# Substitutions in a minibinder designed against a Labrus bergylta pyrin domain-containing protein

Target, a pyrin domain-containing protein from Labrus bergylta (possibly a single domain of it): MAAVKELLLEILHSLNNGELRKFKKFLLSAFQKDSKNIPLLLRHSNDRTAILDVMVQTYGRQSVDETREILKKLHRVDLMQMFSETSSEPKADQRRFTENEQD

Starting minibinder, 66 residues: SELERIVRSHPRDPERAFAAAAGHLRRIVAAFRRRYGPGHEDAVWRIRIAYMFRLDRLVAAQERAQ

Predicted complex (target, then binder):
Amino acid sequence: MAAVKELLLEILHSLNNGELRKFKKFLLSAFQKDSKNIPLLLRHSNDRTAILDVMVQTYGRQSVDETREILKKLHRVDLMQMFSETSSEPKADQRRFTENEQD
Amino acid sequence: SELERIVRSHPRDPERAFAAAAGHLRRIVAAFRRRYGPGHEDAVWRIRIAYMFRLDRLVAAQERAQ
């Protein structure tokens, strides 16, 4: 968990201020969709550590998946390479069979 | 408490209250790490979470009273 928090914090520090505002917007949308209590801190703080703390408190280990989904929406898939090994499950498995059987 | 003073210092300005409180929390965590050294990151996490929940409740209560 501590290594995951450090990685996610590094990702948040890689966002410029505009991207951070969008990150918070999408995180708020996730809270609403999942019927989570929305603290005022999430609406009013621009502190990256505080945003991370709230996200991890709310989603636990699922914070990695939530961050990945938000990064897709920010068109920052490049940051996903920093922690791709921390999430091994497919997010939306639409394929029941892959034909790429390369020897 | 110092947290209560910080919140009272920024009536109708939650953004500034949260910013000032973030600075205070960083100082608390830094002092904790100086006293107890590295290797207590679960305790640091719990300190941050407890502080932030209390901060959030104080700001919300102040907004209701304003």
């Amino acid at each position: 968990m501590a290594a995951v928090k450090e990685l996610l914090l590094e990702i948040l520090h890689s966002l410029n201020n505009g991207e951070l505002r969008k990150f918070k917007k999408f995180l708020l949308s996730a809270f609403q969709k999942d019927s989570k209590n929305i603290p005022l801190l999430l609406r009013h703080s621009n502190d990256r550590t505080a945003i991370l703390d709230v996200m991890v408190q709310t989603y636990g280990r699922q914070s990695v998946d939530e961050t990945r989904e938000i990064l897709k929406k920010l068109h920052r898939v490049d940051l996903m390479q920093m922690f791709s090994e921390t999430s091994s499950e497919p997010k939306a498995d639409q394929r029941r069979f892959t034909e790429n059987e390369q020897d | 408490s110092e947290l209560e003073r910080i919140v009272r210092s920024h009536p109708r300005d939650p953004e500034r209250a949260f910013a000032a409180a973030a600075g205070h929390l960083r100082r608390i965590v830094a002092a904790f790490r100086r006293r107890y050294g590295p290797g207590h990151e679960d305790a640091v996490w719990r300190i941050r979470i407890a502080y932030m929940f209390r901060l959030d409740r104080l700001v919300a209560a102040q907004e209701r009273a304003q």

All structures and effects described here came from computational prediction, and none was measured.

## Step 1: E15D+F18Y+I49S

Predicted binding strength for E15D+F18Y+I49S was lower than for the template, at this point the starting design. In the template's second helix, Glu15 hydrogen-bonded to target Asn46, and Phe18 lay against target Leu40, Leu41 and His44. Ile49, in the binder's third helix, rested on target Asp53 and Gln57.

The variant could not be placed reliably on the target, so its contacts were unknown. Aspartate shortened the reach of position 15, tyrosine brought a hydroxyl to a largely nonpolar patch, and serine removed most of the bulk at position 49. Any of these could have contributed, and none was retained.

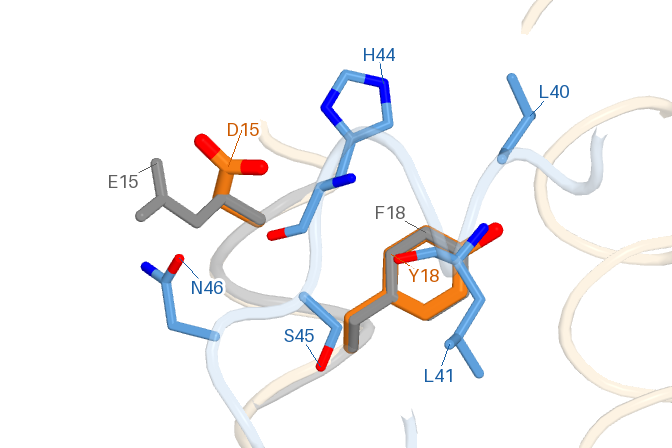
F18Y and E15D, overlaid on the template's pose near target Leu40, Leu41, His44 and Asn46, with old side chains in gray, new ones in orange and target residues in blue. Each close-up shows one of several predicted models, with close polar atoms joined by dashes; the text follows the consensus of the predictions, so the two can differ.

## Step 2: P14L+D56I

The binder with P14L+D56I was predicted to underperform the template. Binder Pro14 had sat against target His44. Asp56, in the third helix, had contacted target Pro39 and Leu40 and hydrogen-bonded to the backbone of target Leu40 and Leu41.

No dependable binding mode emerged. An isoleucine side chain cannot accept hydrogen bonds, so loss of the backbone anchor was a plausible cause, although replacing the rigid proline may also have mattered. The template was unchanged.

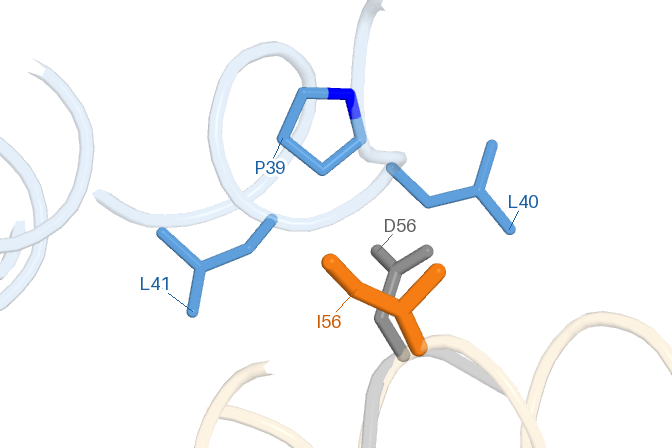
D56I, overlaid on the template's pose beside target Pro39, Leu40 and Leu41.

## Step 3: I49E

The predicted effect of I49E on affinity was detrimental, and the variant's position on the target was uncertain. The substitution replaced a branched hydrocarbon, which had covered target Asp53 and Gln57, with a carboxylate. This probably gave up nonpolar contact while setting one negative charge beside another at target Asp53. Ile49 was kept.

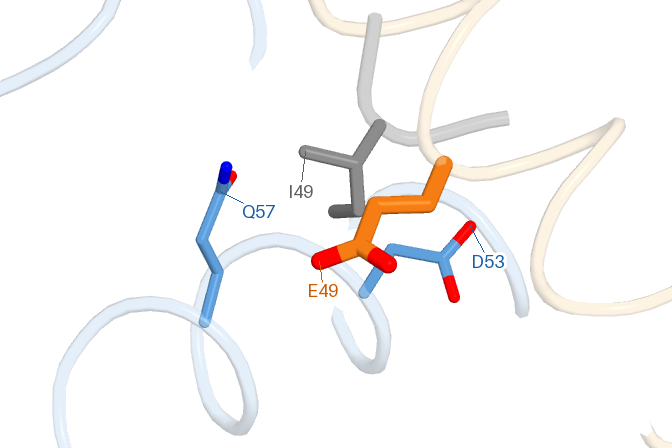
I49E with target Asp53 and Gln57.

## Step 4: E15P+W45F+F53Y

With E15P+W45F+F53Y, predicted binding rose sharply. Binder position 15 exchanged its hydrogen bond to target Asn46 for contact between the proline ring and target His44. In the third helix, Phe45 covered the same target residues as the larger tryptophan: Lys5, Asp53, Val56 and Gln57. Binder Phe53 had rested on target Gln57, whereas Tyr53 only grazed target Val54, Gln57 and Thr58.

A proline near the start of the second helix may have stiffened that end while adding nonpolar contact, and the smaller ring at position 45 may have fitted more easily. The shares of the individual substitutions could not be separated. The variant became the template.

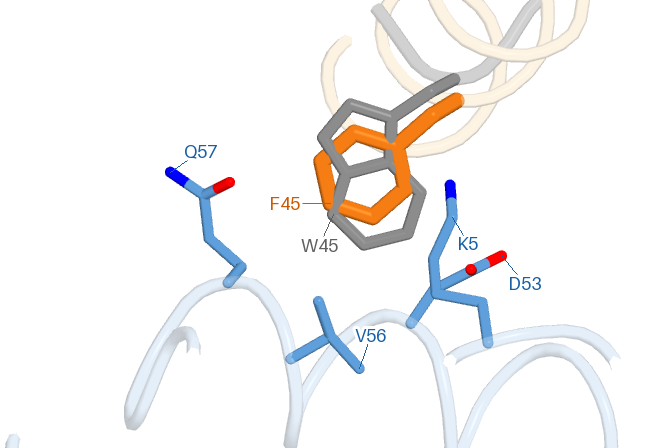
W45F with target Lys5, Asp53, Val56 and Gln57.

## Step 5: F18M+R48Y

F18M+R48Y was judged a major loss for predicted binding. Arg48, in the template's third helix, lay along target Thr49 and formed a salt bridge with target Asp53, which a neutral tyrosine could not reproduce. Methionine at binder position 18 also put a flexible chain where a flat ring had met target Leu40, Leu41 and His44. The variant had no well-defined docking position, and either change might have been responsible. Both were discarded.

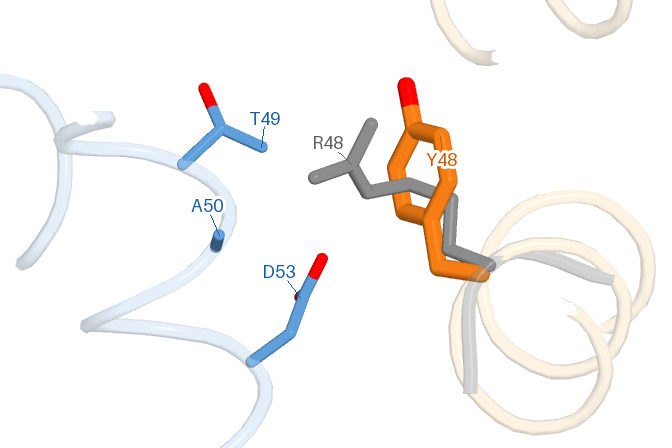
R48Y, overlaid on the template's pose near target Thr49, Ala50 and Asp53.

## Step 6: P15V+R48L+M52N

P15V+R48L+M52N was classed as strongly affinity-reducing in the prediction, which gave no reliable complex. Valine removed the proline ring next to target His44, and leucine removed the charge that paired with target Asp53. Binder Met52, in the third helix, had been seated against target Leu41, Ala50 and Asp53. A short, polar asparagine was probably ill suited to that mostly hydrophobic site, but the damage could not be assigned to one position. The template stood.

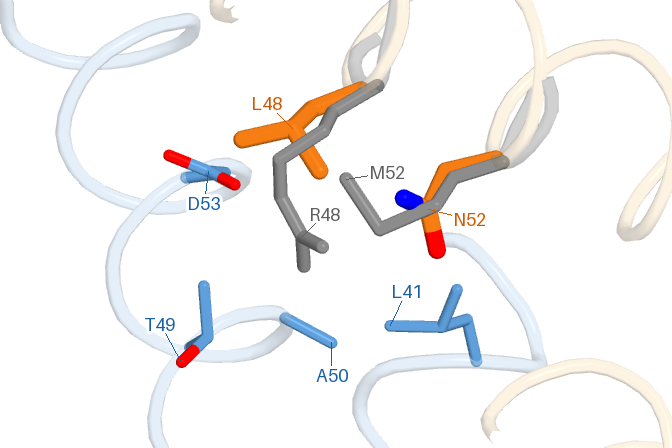
M52N and R48L, overlaid on the template's pose with target Leu41, Thr49, Ala50 and Asp53.

## Step 7: R48K+I49K

Binding of the R48K+I49K variant was computed to be far weaker than that of the template. Both binder positions had contacted target Asp53, so lysines might have seemed complementary, yet no consistent arrangement was found. Lysine lacks the flat guanidinium group with which arginine can grip both oxygens of a carboxylate. At position 49, it also replaced a compact nonpolar side chain with a long, charged one. Whether lysine alone could serve at position 48 remained open, and neither substitution was adopted.

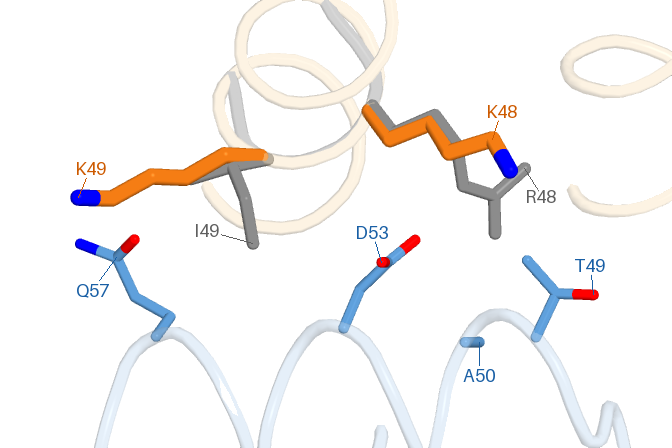
R48K and I49K, overlaid on the template's pose with target Thr49, Ala50, Asp53 and Gln57.

## Step 8: F45L

The binder carrying F45L was expected to fall far short of the template, and it could not be docked with any certainty. Binder Phe45 had spanned target Lys5, Asp53, Val56 and Gln57, as tryptophan had before it. Leucine is also hydrophobic, but it is smaller and has no flat face. The comparison suggested that this patch required the breadth of an aromatic ring. Phe45 was retained.

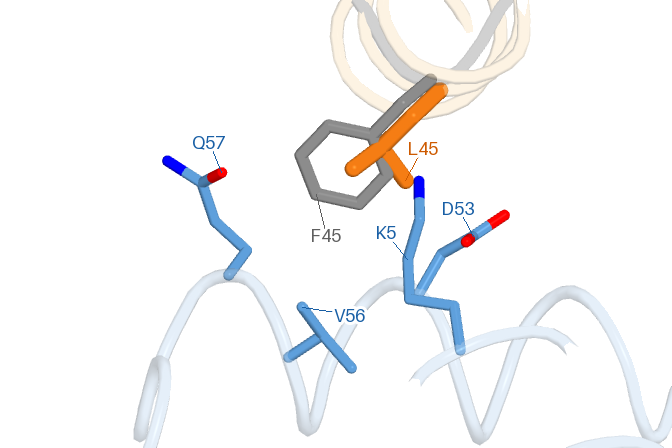
F45L, overlaid on the template's pose with target Lys5, Asp53, Val56 and Gln57.

## Step 9: P14Q+F18N+Y53L

The modelled effect of P14Q+F18N+Y53L on affinity was severely detrimental, and the binding geometry was unresolved. Polar amides replaced binder Pro14 and Phe18, both of which had contacted target His44, with Phe18 also covering target Leu40 and Leu41. Loss of this nonpolar cluster seemed a likelier cause than loss of binder Tyr53, whose contacts had been faint, although the step did not distinguish them. The variant was set aside.

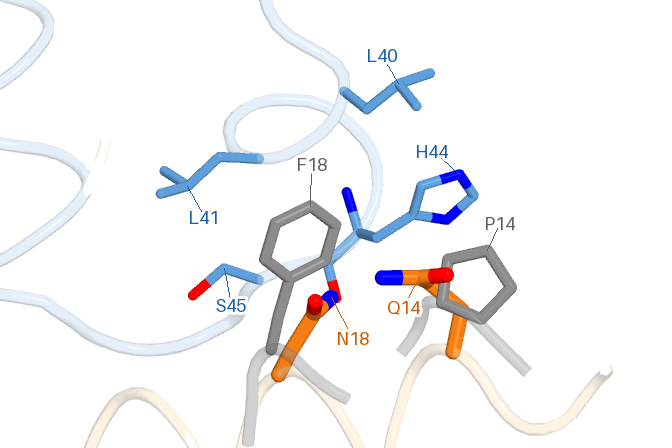
F18N and P14Q, overlaid on the template's pose near target Leu40, Leu41, His44 and Ser45.

## Step 10: E63L

With E63L, predicted binding stayed about the same. Glu63, near the end of the binder's third helix, had no persistent target contact, and Leu63 only brushed target Leu40. Binder Val59 also regained a contact with Leu40 that it had made in the starting design. Position 63 was apparently too peripheral for added hydrophobicity to count, and the template kept Glu63.

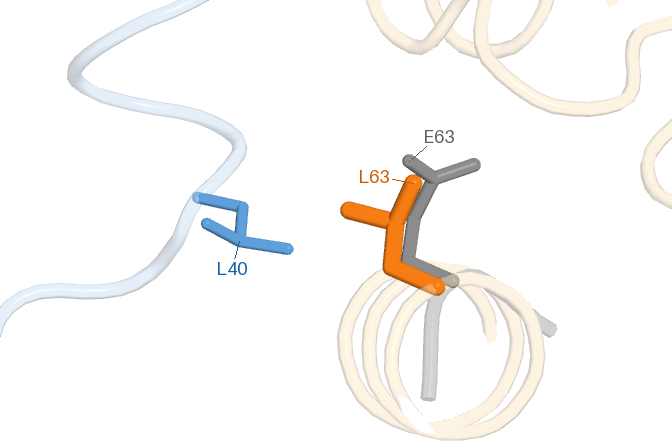
E63L beside target Leu40.

## Step 11: M52I

M52I proved a major gain for predicted binding. Binder Ile52 contacted the same target residues as methionine, namely Leu41, Ala50 and Asp53, so the identity of its partners did not explain the difference. Isoleucine is branched and has fewer rotatable bonds, and it may have filled the site more snugly while giving up less freedom on binding. Because it was made alone, the substitution could be credited directly. It was carried into the template.

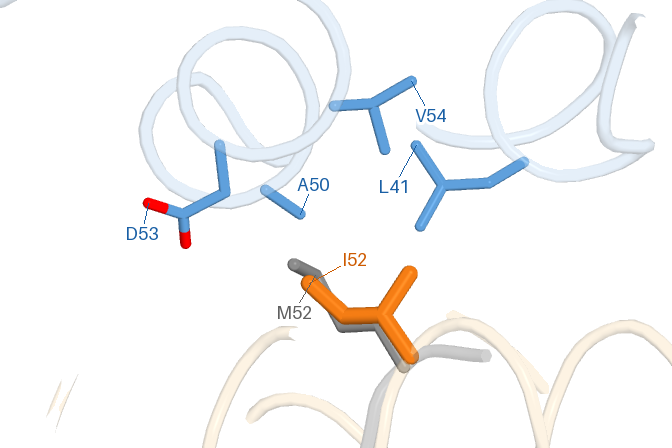
M52I with target Leu41, Ala50, Asp53 and Val54.

## Step 12: A22L+P38G

A22L+P38G was classed as affinity-enhancing in the prediction. Ala22, in the binder's second helix, had touched only target Asp47, whereas the longer leucine also reached target Ala50. Binder position 38 lay in a loop and had no lasting target contact as either proline or glycine.

Elsewhere, binder Arg26 recovered the salt bridge to target Asp47 seen in the starting design, and binder Phe45 extended to target Met1. Less favorably, binder Arg48 came close to the likewise positive target Lys5. The extra nonpolar contact at position 22 was the most direct explanation, but a more flexible loop might also have let the helices settle differently. Both substitutions entered the template.

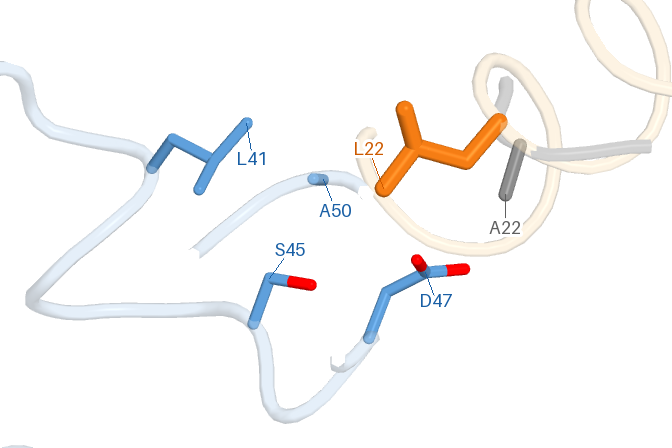
A22L with target Leu41, Ser45, Asp47 and Ala50.

## Step 13: R48L

Predicted binding strength for R48L was far below that of the template, and no reliable complex was obtained. Leucine would have relieved the repulsion between binder Arg48 and target Lys5, but it also abolished the salt bridge to target Asp53 and shortened the chain that lay along target Thr49. These interactions apparently outweighed the nearby like charge. The single substitution suggested that losing the arginine could have been enough to explain steps 5 to 7. Arg48 was kept.

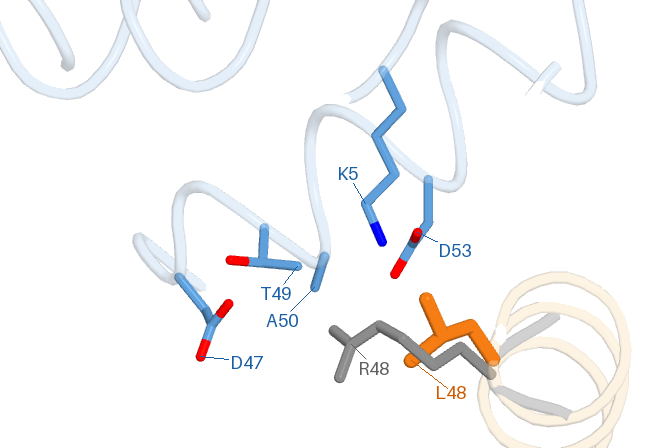
R48L, overlaid on the template's pose with target Lys5, Asp47, Thr49, Ala50 and Asp53.

## Step 14: I49V

The binder with I49V was predicted to roughly match the template. Valine, one carbon smaller than isoleucine, lost contact with target Asp53 but still rested on target Gln57. Together with the result for glutamate in step 3, this suggested that nonpolar character mattered more than exact size at binder position 49. With no clear gain, Ile49 remained.

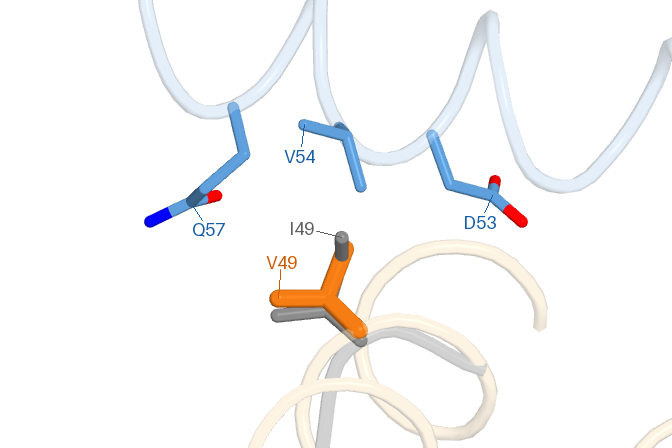
I49V with target Asp53, Val54 and Gln57.

## Step 15: R26H+D42E

No appreciable effect on affinity was expected from R26H+D42E. Histidine at binder position 26 lost the salt bridge to target Asp47 and found no stable partner. In the binder's third helix, Asp42 had only skimmed target Met1 and Ala2, whereas the longer Glu42 hydrogen-bonded to the backbone of Ala2. The loss and gain may have cancelled, or both interactions may have been minor. Neither substitution was carried forward.

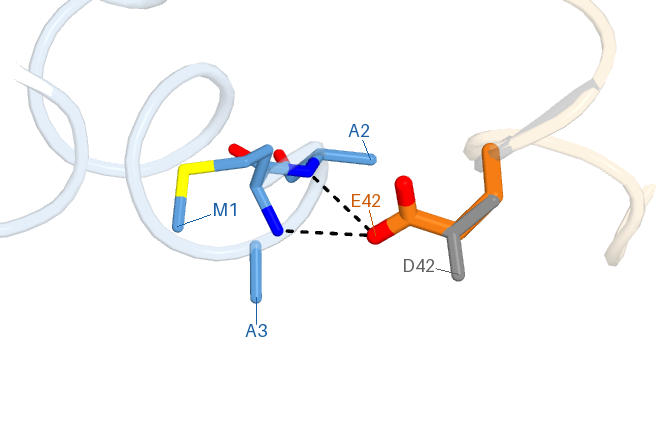
D42E near target Met1, Ala2 and Ala3.

## Step 16: R48L+V59E

With R48L+V59E, predicted binding fell steeply, and the binder's placement was again indeterminate. The salt bridge to target Asp53 was removed, and a carboxylate replaced binder Val59, which had leaned on target Leu40. A charge probably suited that hydrophobic contact poorly, but R48L alone had already caused a large loss, so the effect of V59E could not be read. The template was unchanged.

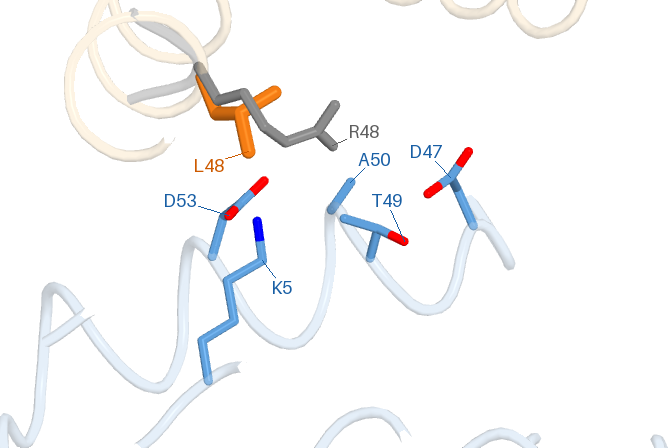
R48L, overlaid on the template's pose near target Lys5, Asp47, Thr49, Ala50 and Asp53.

## Best design and the preferences of the target

The best design was the template established in step 12, which carried E15P+A22L+P38G+W45F+M52I+F53Y. It was predicted to bind far better than the starting design, and its modelled interface was well defined.

Sequence of the best design: SELERIVRSHPRDPPRAFAAALGHLRRIVAAFRRRYGGGHEDAVFRIRIAYIYRLDRLVAAQERAQ

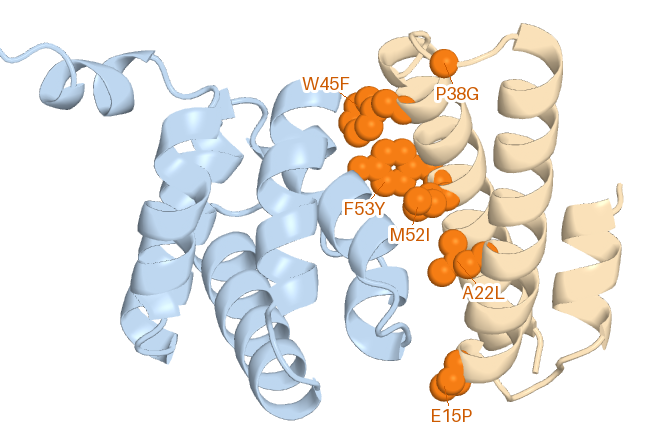
The whole final complex, with the target in pale blue, the binder in pale orange and the side chains that differ from the start as orange spheres.

The predictions favored a binder whose third helix surrounded target Asp53 with nonpolar side chains and supplied it with a positive partner. Single substitutions gave the firmest evidence. Binder position 45 called for an aromatic ring, position 48 for arginine, position 49 for a branched nonpolar residue such as isoleucine or valine, and position 52 for isoleucine over methionine.

Less direct evidence, from combined substitutions, favored keeping binder Asp56 hydrogen-bonded to the backbone of target Leu40 and Leu41, and Phe18 against those leucines and target His44. It also favored binder prolines 14 and 15 beside His44 and Leu22 reaching target Ala50. Binder Tyr53, which in the best design lay against target Pro39, was never tested alone. Binder positions 26, 42 and 63 appeared more tolerant.

The predictions argued against leucine at binder position 45 or 48, against an acidic residue at position 49 and, more tentatively, against polar replacements at positions 18 and 52. Like charges remained close between binder Glu41 and target Glu6, and between binder Arg48 and target Lys5. The first pair was never probed, and removing the arginine to relieve the second was predicted to cost far more than it gained.